# Fitting a helical minibinder to a stress-response A/B barrel protein

A binding site built from strands, helices and loops poses a problem of mixed chemistry: its nonpolar side chains need covering, while any polar group buried along the way needs a partner to replace water. The site here belonged to a stress-response A/B barrel domain-containing protein from Pseudomonadota. All structures and effects below are model predictions, plausible but untested by experiment.

Target sequence: MIFHLVAFKLNSSLQWCDKEVIEAEAATREHPKHISEIRGWLCARNISPREQAMDFVVMGLFENQEDLSAYLIHPNHQQGVQKWKKIANWKVVDIELGSDTTRFFGLLNALVGVSGKLVQS

The starting binder had 78 residues, forming two helices and a C-terminal tail.

Starting sequence: HDEDQEAFEELMGEAVAQFAALVAQAREAVQRKYDSGEITQEEYEEILEALADVMREFLDILRRAMEEMAETDDNEDA

Computed backbone of the complex, before any changes:
């Protein structure tokens, strides 16, 4: 499995109350409903008032590189990317998981479901 | 640089909080399955042990991500 992490920093003129930010966050949180390659999804806001703080993290699980590539080019994902481009910069990390770690995330997902249900701000 | 690393670590703390909530929900689900007789005592104990390790695994993943983030170009494929 591949662990895909994206950390966003909002442009200095923007805040969580801004409509464009709310719409970008919503588009990202909705990706699992439209993109079947997503095996797990977790988002978190950082609501710190510190100007240098990073603001939003997205974590996705994908079975392999082919599924991650399909997600990256998916029209629903690209619409989210176009929203974020206007309001933020971001950094991406991809990590390949071992078989034991993959089994643990599979267990967690079977017990609670990861898609949409546990994505909280 | 130190400020950027601190900002990333603060954000990872929020990710840990969200993941801990998932693990807590999984522990509740396992408890319900055991209480209803859906799983045996052996299965219950095995699953709880696995869940106890899952947080450690997640923290290890985040530590690896922090190390790689220092070398990552901005605005790569999201």
């Amino acid at each position: 499995m591949i662990f895909h992490l994206v950390a966003f920093k909002l442009n200095s003129s923007l805040q969580w109350c801004d409509k464009e930010v709310i719409e970008a966050e919503a588009a990202t949180r909705e990706h699992p409903k439209h993109i079947s390659e997503i095996r797990g999804w977790l988002c978190a806001r950082n609501i710190s008032p510190r100007e240098q703080a990073m603001d939003f993290v997205v974590m996705g699980l994908f079975e392999n590189q082919e599924d991650l590539s399909a997600y990256l080019i998916h029209p629903n994902h690209q619409q989210g990317v176009q929203k974020w481009k206007k309001i933020a910069n971001w950094k991406v990390v991809d990590i390949e998981l071992g078989s034991d770690t993959t089994r643990f995330f599979g267990l967690l997902n079977a017990l609670v479901g990861v898609s949409g249900k546990l994505v909280q701000s | 640089h130190d400020e950027d690393q601190e900002a990333f670590e603060e954000l990872m703390g929020e990710a840990v909080a969200q993941f801990a909530a998932l693990v807590a929900q999984a522990r509740e689900a396992v408890q319900r399955k055991y209480d209803s007789g859906e799983i045996t005592q052996e299965e219950y104990e095995e699953i709880l042990e696995a869940l106890a390790d899952v947080m450690r695994e997640f923290l290890d993943i985040l530590r690896r991500a922090m190390e790689e983030m220092a070398e990552t170009d901005d605005n790569e494929d999201a």

Each candidate was made from, and compared with, the best design so far, called the template. Every replacement was in the binder.

## 1. V54K/E68D

In the second helix, Val54 lay against target Phe104 and Glu68 against target Val93. Predicted affinity fell sharply, and the starting design remained the template. The model could not place this candidate reliably. A lysine charge in a nonpolar contact was a plausible cause, although the shorter aspartate may have contributed.

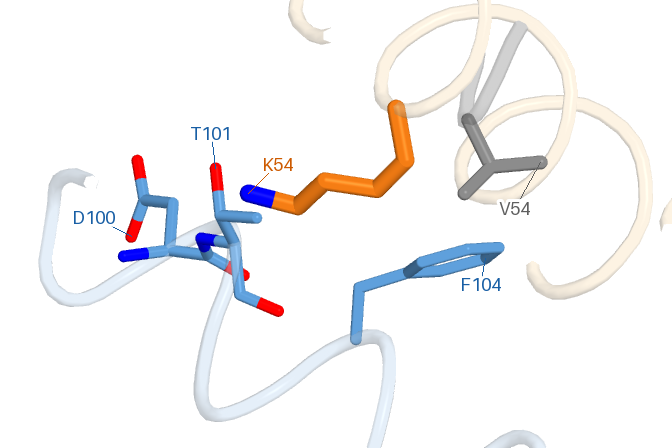
V54K is shown near target Thr101 and Phe104, with the old side chain gray, the new one orange and target residues blue. Each close-up shows one of several predicted models, with close polar atoms joined by dashes; only those that persist from model to model count as bonds in the text.

## 2. A15Y

Ala15, in the first helix, touched target Met59. With tyrosine there, predicted affinity was much lower, and the candidate was dropped. No dependable binding arrangement emerged. The rigid ring, with its polar hydroxyl, probably fitted poorly against the target's strands.

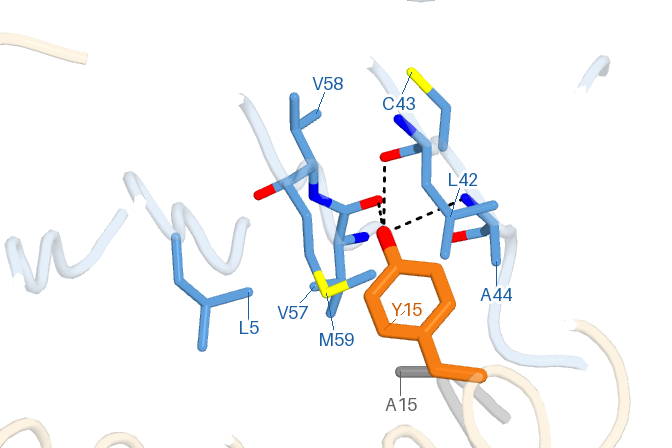
A15Y is shown with target Leu42, Val57 and Met59.

## 3. E6H

Glu6, early in the first helix, only grazed target Arg50. Predicted affinity was essentially unchanged, so the template stood. His6 found no steady partner, while binder Glu10 gained a hydrogen bond to target Asn46. Position 6 appeared to be peripheral.

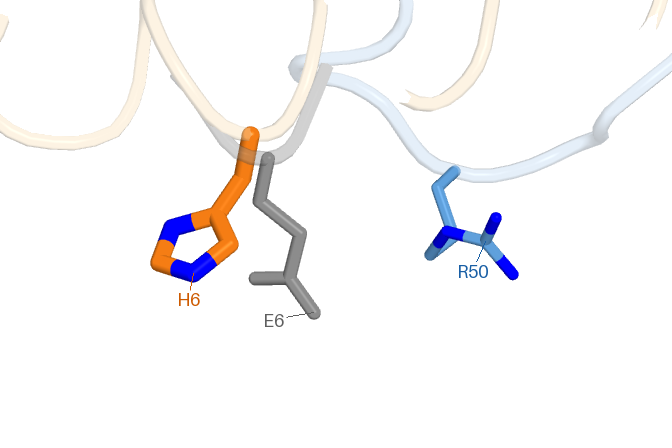
E6H is shown beside target Arg50.

## 4. L11Y/D73E

Leu11 in the first helix nestled among target Asn46, Met54, Phe56 and Val57, whereas Asp73 in the tail merely brushed target Trp90. The pair gave far lower predicted affinity and was discarded. The complex was too uncertain to assign contacts. Crowding by tyrosine seemed likelier than harm from the conservative tail replacement, but neither was tested alone.

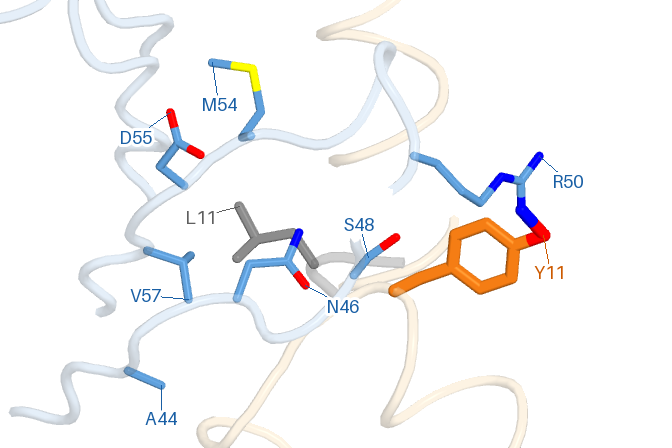
L11Y is shown among target Asn46, Met54 and Val57.

## 5. A7V/A29M/D73V/D74V

In the first helix, Ala7 touched target Ala53 and Ala29 touched target Leu111. In the tail, Asp73 skimmed target Trp90 and Asp74 rested on target Lys91. Predicted affinity dropped steeply, and none of the replacements was kept.

Val7 reached target Gln52, Ala53 and Met54, but Met29 and Val73 made only marginal contact and Val74 made no lasting contact. Binder Asn75 lost its backbone-to-backbone hydrogen bond with target Trp90. A loosened tail may have outweighed the added nonpolar surface.

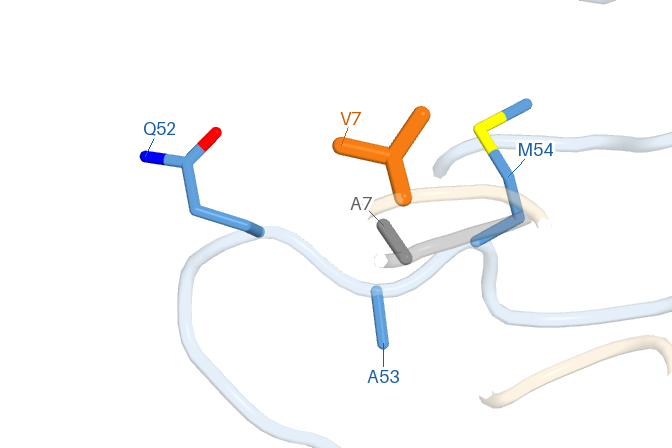
A7V is shown with target Gln52, Ala53 and Met54.

## 6. F19E

Phe19 projected from the first helix onto target Leu42, Phe105 and Leu108. Glutamate left predicted affinity far below that of the template, which was retained. The model found no convincing complex. Exchanging a large hydrophobic ring for a carboxylate probably both opened a cavity and pushed a charge into an oily environment.

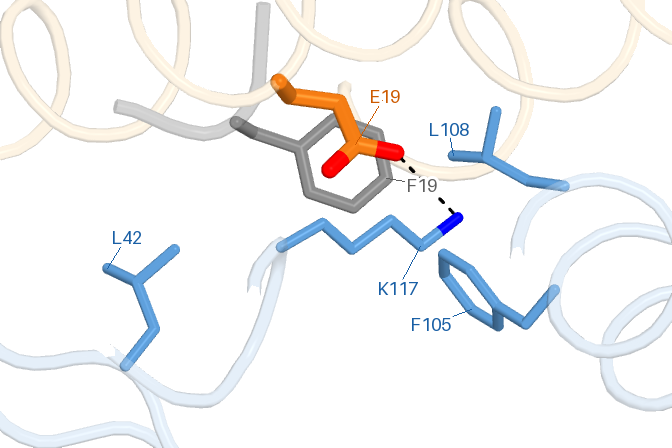
F19E is shown among target Leu42, Phe105 and Leu108.

## 7. E68M/A78M

Glu68 lay on target Val93. Ala78, the final residue, touched target Val6 and Trp90 and hydrogen-bonded through its backbone to target His4 and His77. Predicted affinity was higher, and this candidate became the template.

Met68 covered target Val93 and Ile95. Met78 kept the hydrogen bonds and contacts of alanine while extending to target Phe8, Val81 and Trp84. Flexible, nonpolar methionine apparently suited both the exposed strand and the aromatic pocket, though the share of each replacement was unknown.

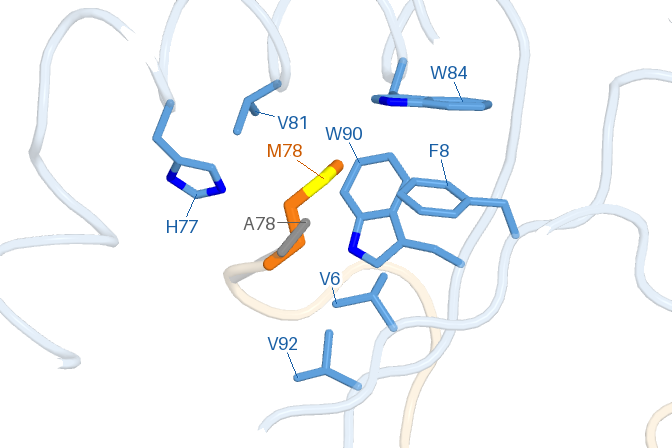
A78M is shown with target Val6, Phe8, Val81, Trp84 and Trp90.

## 8. Q25R

Gln25, in the first helix, lay just within reach of target Val112. Arginine made no appreciable difference to predicted affinity and was not adopted. It touched that valine just as lightly, suggesting that either polar side chain could remain largely in water.

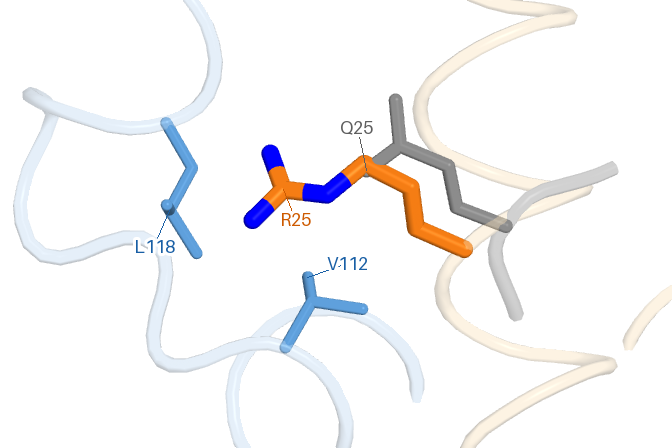
Q25R is shown near target Val112 and Leu118.

## 9. E14A

Glu14 in the first helix made glancing contact with target Ala44 and Arg45. Predicted affinity rose, and the alanine was carried forward.

Ala14 was equally marginal, so its own contacts did not explain the gain. Nearby, binder Leu11, Ala15 and Gln18 picked up contacts with target Ala7, Met59 and Leu42, respectively. A small, helix-favoring residue may have let this segment settle against the strands.

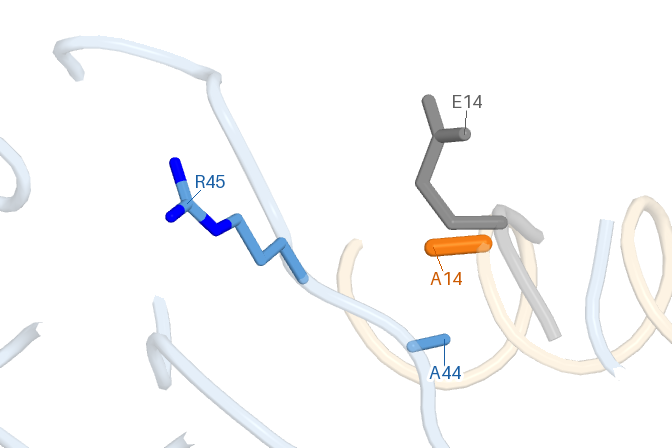
E14A is shown beside target Ala44 and Arg45.

## 10. A7G/A65E

Ala7 now shared a backbone hydrogen bond with target Met54, and Ala65 in the second helix sat at the fringe of target Leu5, Val93 and Ile95. The candidate had much lower predicted affinity and was set aside. Its position on the target was unresolved. Glycine could have loosened the first helix, and glutamate could have forced a charge against nonpolar residues.

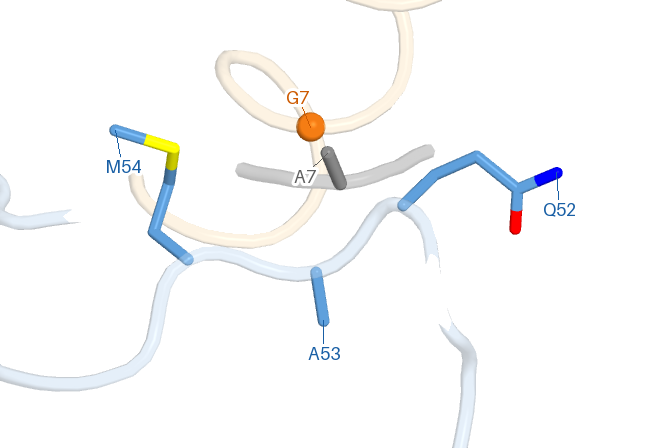
A7G is shown near target Ala53 and Met54.

## 11. F8L

Phe8, in the first helix, leaned on target Met54 and Lys91. Predicted affinity stayed about level, and the template kept its phenylalanine. Leu8 retained only the Met54 contact, while binder Met12 gained one with target Leu5 and binder Asp74 with target Lys91. An aromatic ring therefore seemed dispensable here.

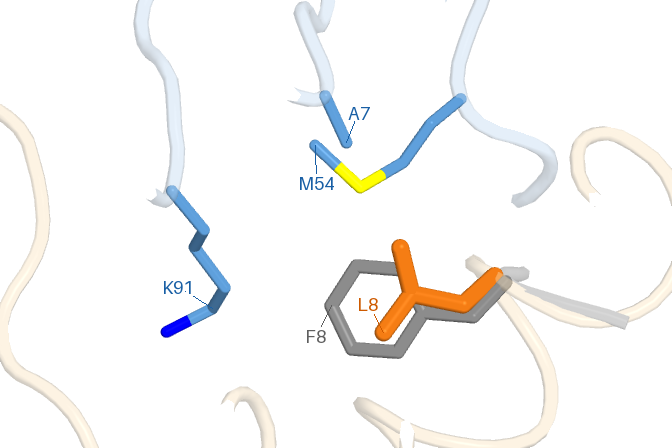
F8L is shown with target Ala7, Met54 and Lys91.

## 12. A15M/A26G/D53E/E57L

In the first helix, Ala15 touched target Met59 and Ala26 touched target Leu111. In the second, Asp53 and Glu57 flanked target Phe104, with Glu57 also hydrogen-bonded to target Thr101. Together the replacements gave higher predicted affinity, and all entered the template.

Met15 spread across target Leu42, Cys43, Val57, Val58 and Met59. Leu57 traded the hydrogen bond for nonpolar contact with target Thr101 and Phe104. Glu53 stayed on that phenylalanine, Gly26 made only faint contacts, and binder Gln18 gained a hydrogen bond to target Gln120. Methionine could plausibly bend into a space unsuited to tyrosine, but no replacement could be credited individually.

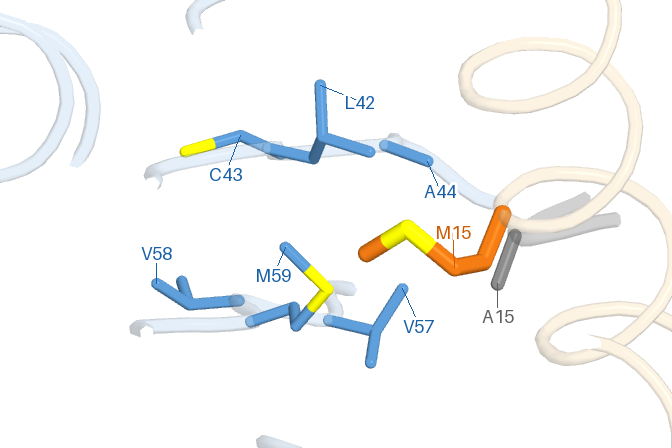
A15M is shown with target Leu42, Cys43, Val57, Val58 and Met59.

## 13. E10P/M15V/I61F/R64K

Glu10 hydrogen-bonded to target Asn46 and Ser48 and formed a salt bridge with target Arg50, while Met15 filled its site on the strands. In the second helix, Ile61 met target Phe3, Leu97 and Phe105, and Arg64 lay along target Ile95. A large fall in predicted affinity left the template in place.

Pro10, which cannot form those polar bonds and tends to distort helices, touched only target Ala53. Val15 reached just target Val57 and Met59. Phe61 exchanged target Phe105 for Ile95, and Lys64 had no stable contact. Several of these losses may have combined.

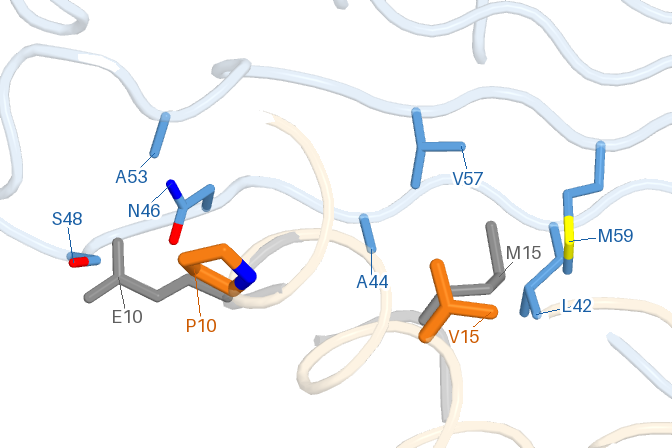
M15V and E10P are shown with target Asn46, Ser48, Ala53, Val57 and Met59.

## 14. F19A/D74Y

Phe19 still occupied the patch of target Leu42, Phe105 and Leu108, and Asp74 formed a salt bridge with target Lys91. Predicted affinity was far lower, so neither replacement was retained.

Ala19 scarcely reached Leu42. Tyr74 lay across target Asn89, Trp90 and Lys91 but could not supply the charge pair. The vacated hydrophobic patch probably mattered, as it had with F19E, although the lost salt bridge may also have counted.

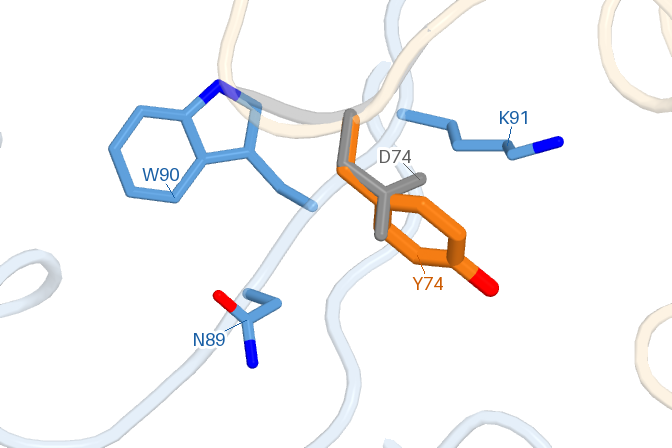
D74Y is shown with target Asn89, Trp90 and Lys91.

## 15. Q18I/M78Q

Gln18 hydrogen-bonded to target Gln120, and Met78 sat in the pocket lined by target Val6, Phe8, Val81, Trp84 and Trp90. The change lowered predicted affinity greatly and was abandoned. No trustworthy placement was obtained. Isoleucine could not make the side-chain hydrogen bond, and glutamine, though similar to methionine in length, would have brought an amide into a hydrophobic pocket.

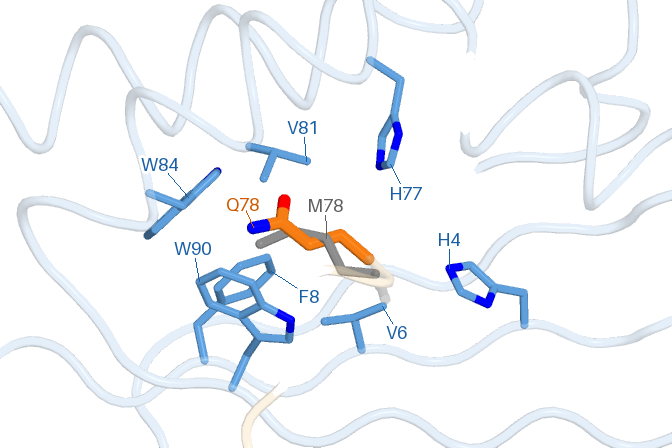
M78Q is shown among target Val6, Phe8, Trp84 and Trp90.

## 16. I47V/M68A

Both positions lay in the second helix, with Ile47 at the edge of target Leu111 and Met68 across target Val93 and Ile95. Predicted affinity was markedly lower, and the template was unchanged.

Val47 remained marginal, while Ala68 kept Val93 but lost Ile95. Hydrogen bonds from binder Ala7 to target Met54 and binder Gln18 to target Gln120 also vanished. Position 68 may have needed length, consistent with the candidate containing aspartate there, but it was never varied alone.

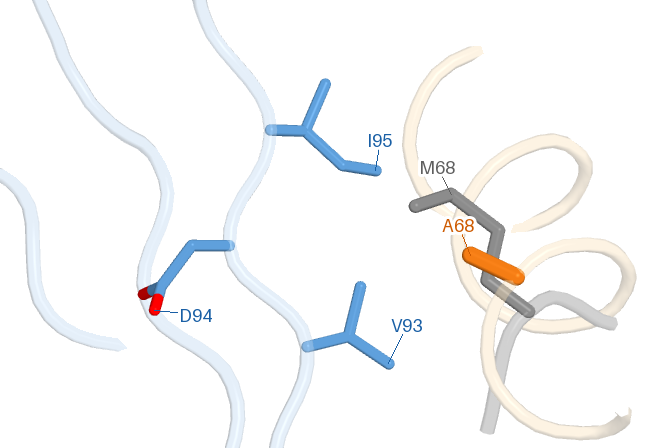
M68A is shown beside target Val93 and Ile95.

## 17. E10N/F19H/I61V/A65D

Glu10 engaged target Asn46, Ser48 and Arg50; Phe19 covered target Leu42, Phe105 and Leu108. Ile61 met target Phe3, Leu97 and Phe105, and Ala65 bordered target Phe3, Leu5, Val93 and Ile95. The result was much lower predicted affinity, and the template stood.

The model settled on no reliable arrangement. Asparagine removed a charge that had a partner, histidine and aspartate added polarity beside nonpolar surfaces, and valine shortened a contacting side chain. Any could have contributed.

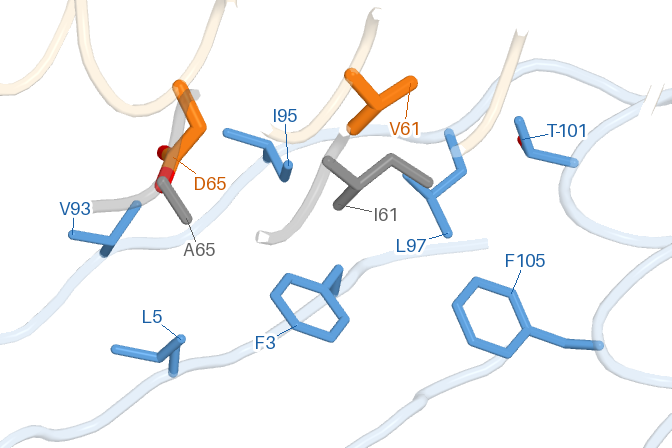
I61V and A65D are shown with target Phe3, Leu5, Val93, Ile95, Leu97 and Phe105.

## The resulting design

Candidate 12 was the best overall, carrying E14A/A15M/A26G/D53E/E57L/E68M/A78M. Its interface was modelled confidently, and its predicted affinity was far higher than that of the starting design.

Final sequence: HDEDQEAFEELMGAMVAQFAALVAQGREAVQRKYDSGEITQEEYEEILEALAEVMRLFLDILRRAMEMMAETDDNEDM

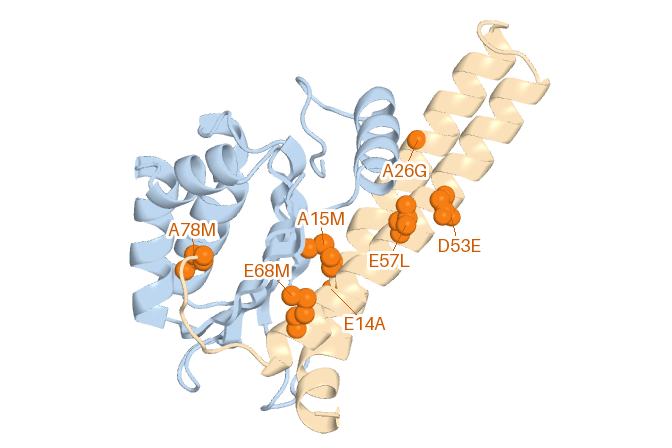
The final complex is shown with the target pale blue, the binder pale orange and the side chains that differ from the start as orange spheres.

## What the target favored

The predictions favored a continuous nonpolar face on the binder. Along the first helix, this meant leucine at 11, flexible methionine at 15 and phenylalanine at 19, covering the target's strands and its Phe105 and Leu108. Along the second, Val54, Leu57, Phe58 and Ile61 covered the region around target Phe3, Phe104 and Phe105, while Met68 and Met69 covered that around target Val93. Met78 anchored the tail beside target Trp84 and Trp90.

Polar binder residues were favored where they had partners: Glu10 with target Arg50, Gln18 with Gln120, Asp74 with Lys91, and Asn75 with Asn89 and Trp90. Alanine was preferred to glutamate at 14, while positions 6, 8 and 25 tolerated the replacements tried.

The clearest things to avoid were tyrosine at 15 and glutamate at 19. Evidence from combined replacements, and so less certain, also argued against tyrosine at 11, charge at 54 or 65, short side chains at 68, polarity at 78 and breaking the polar pairs at the rim.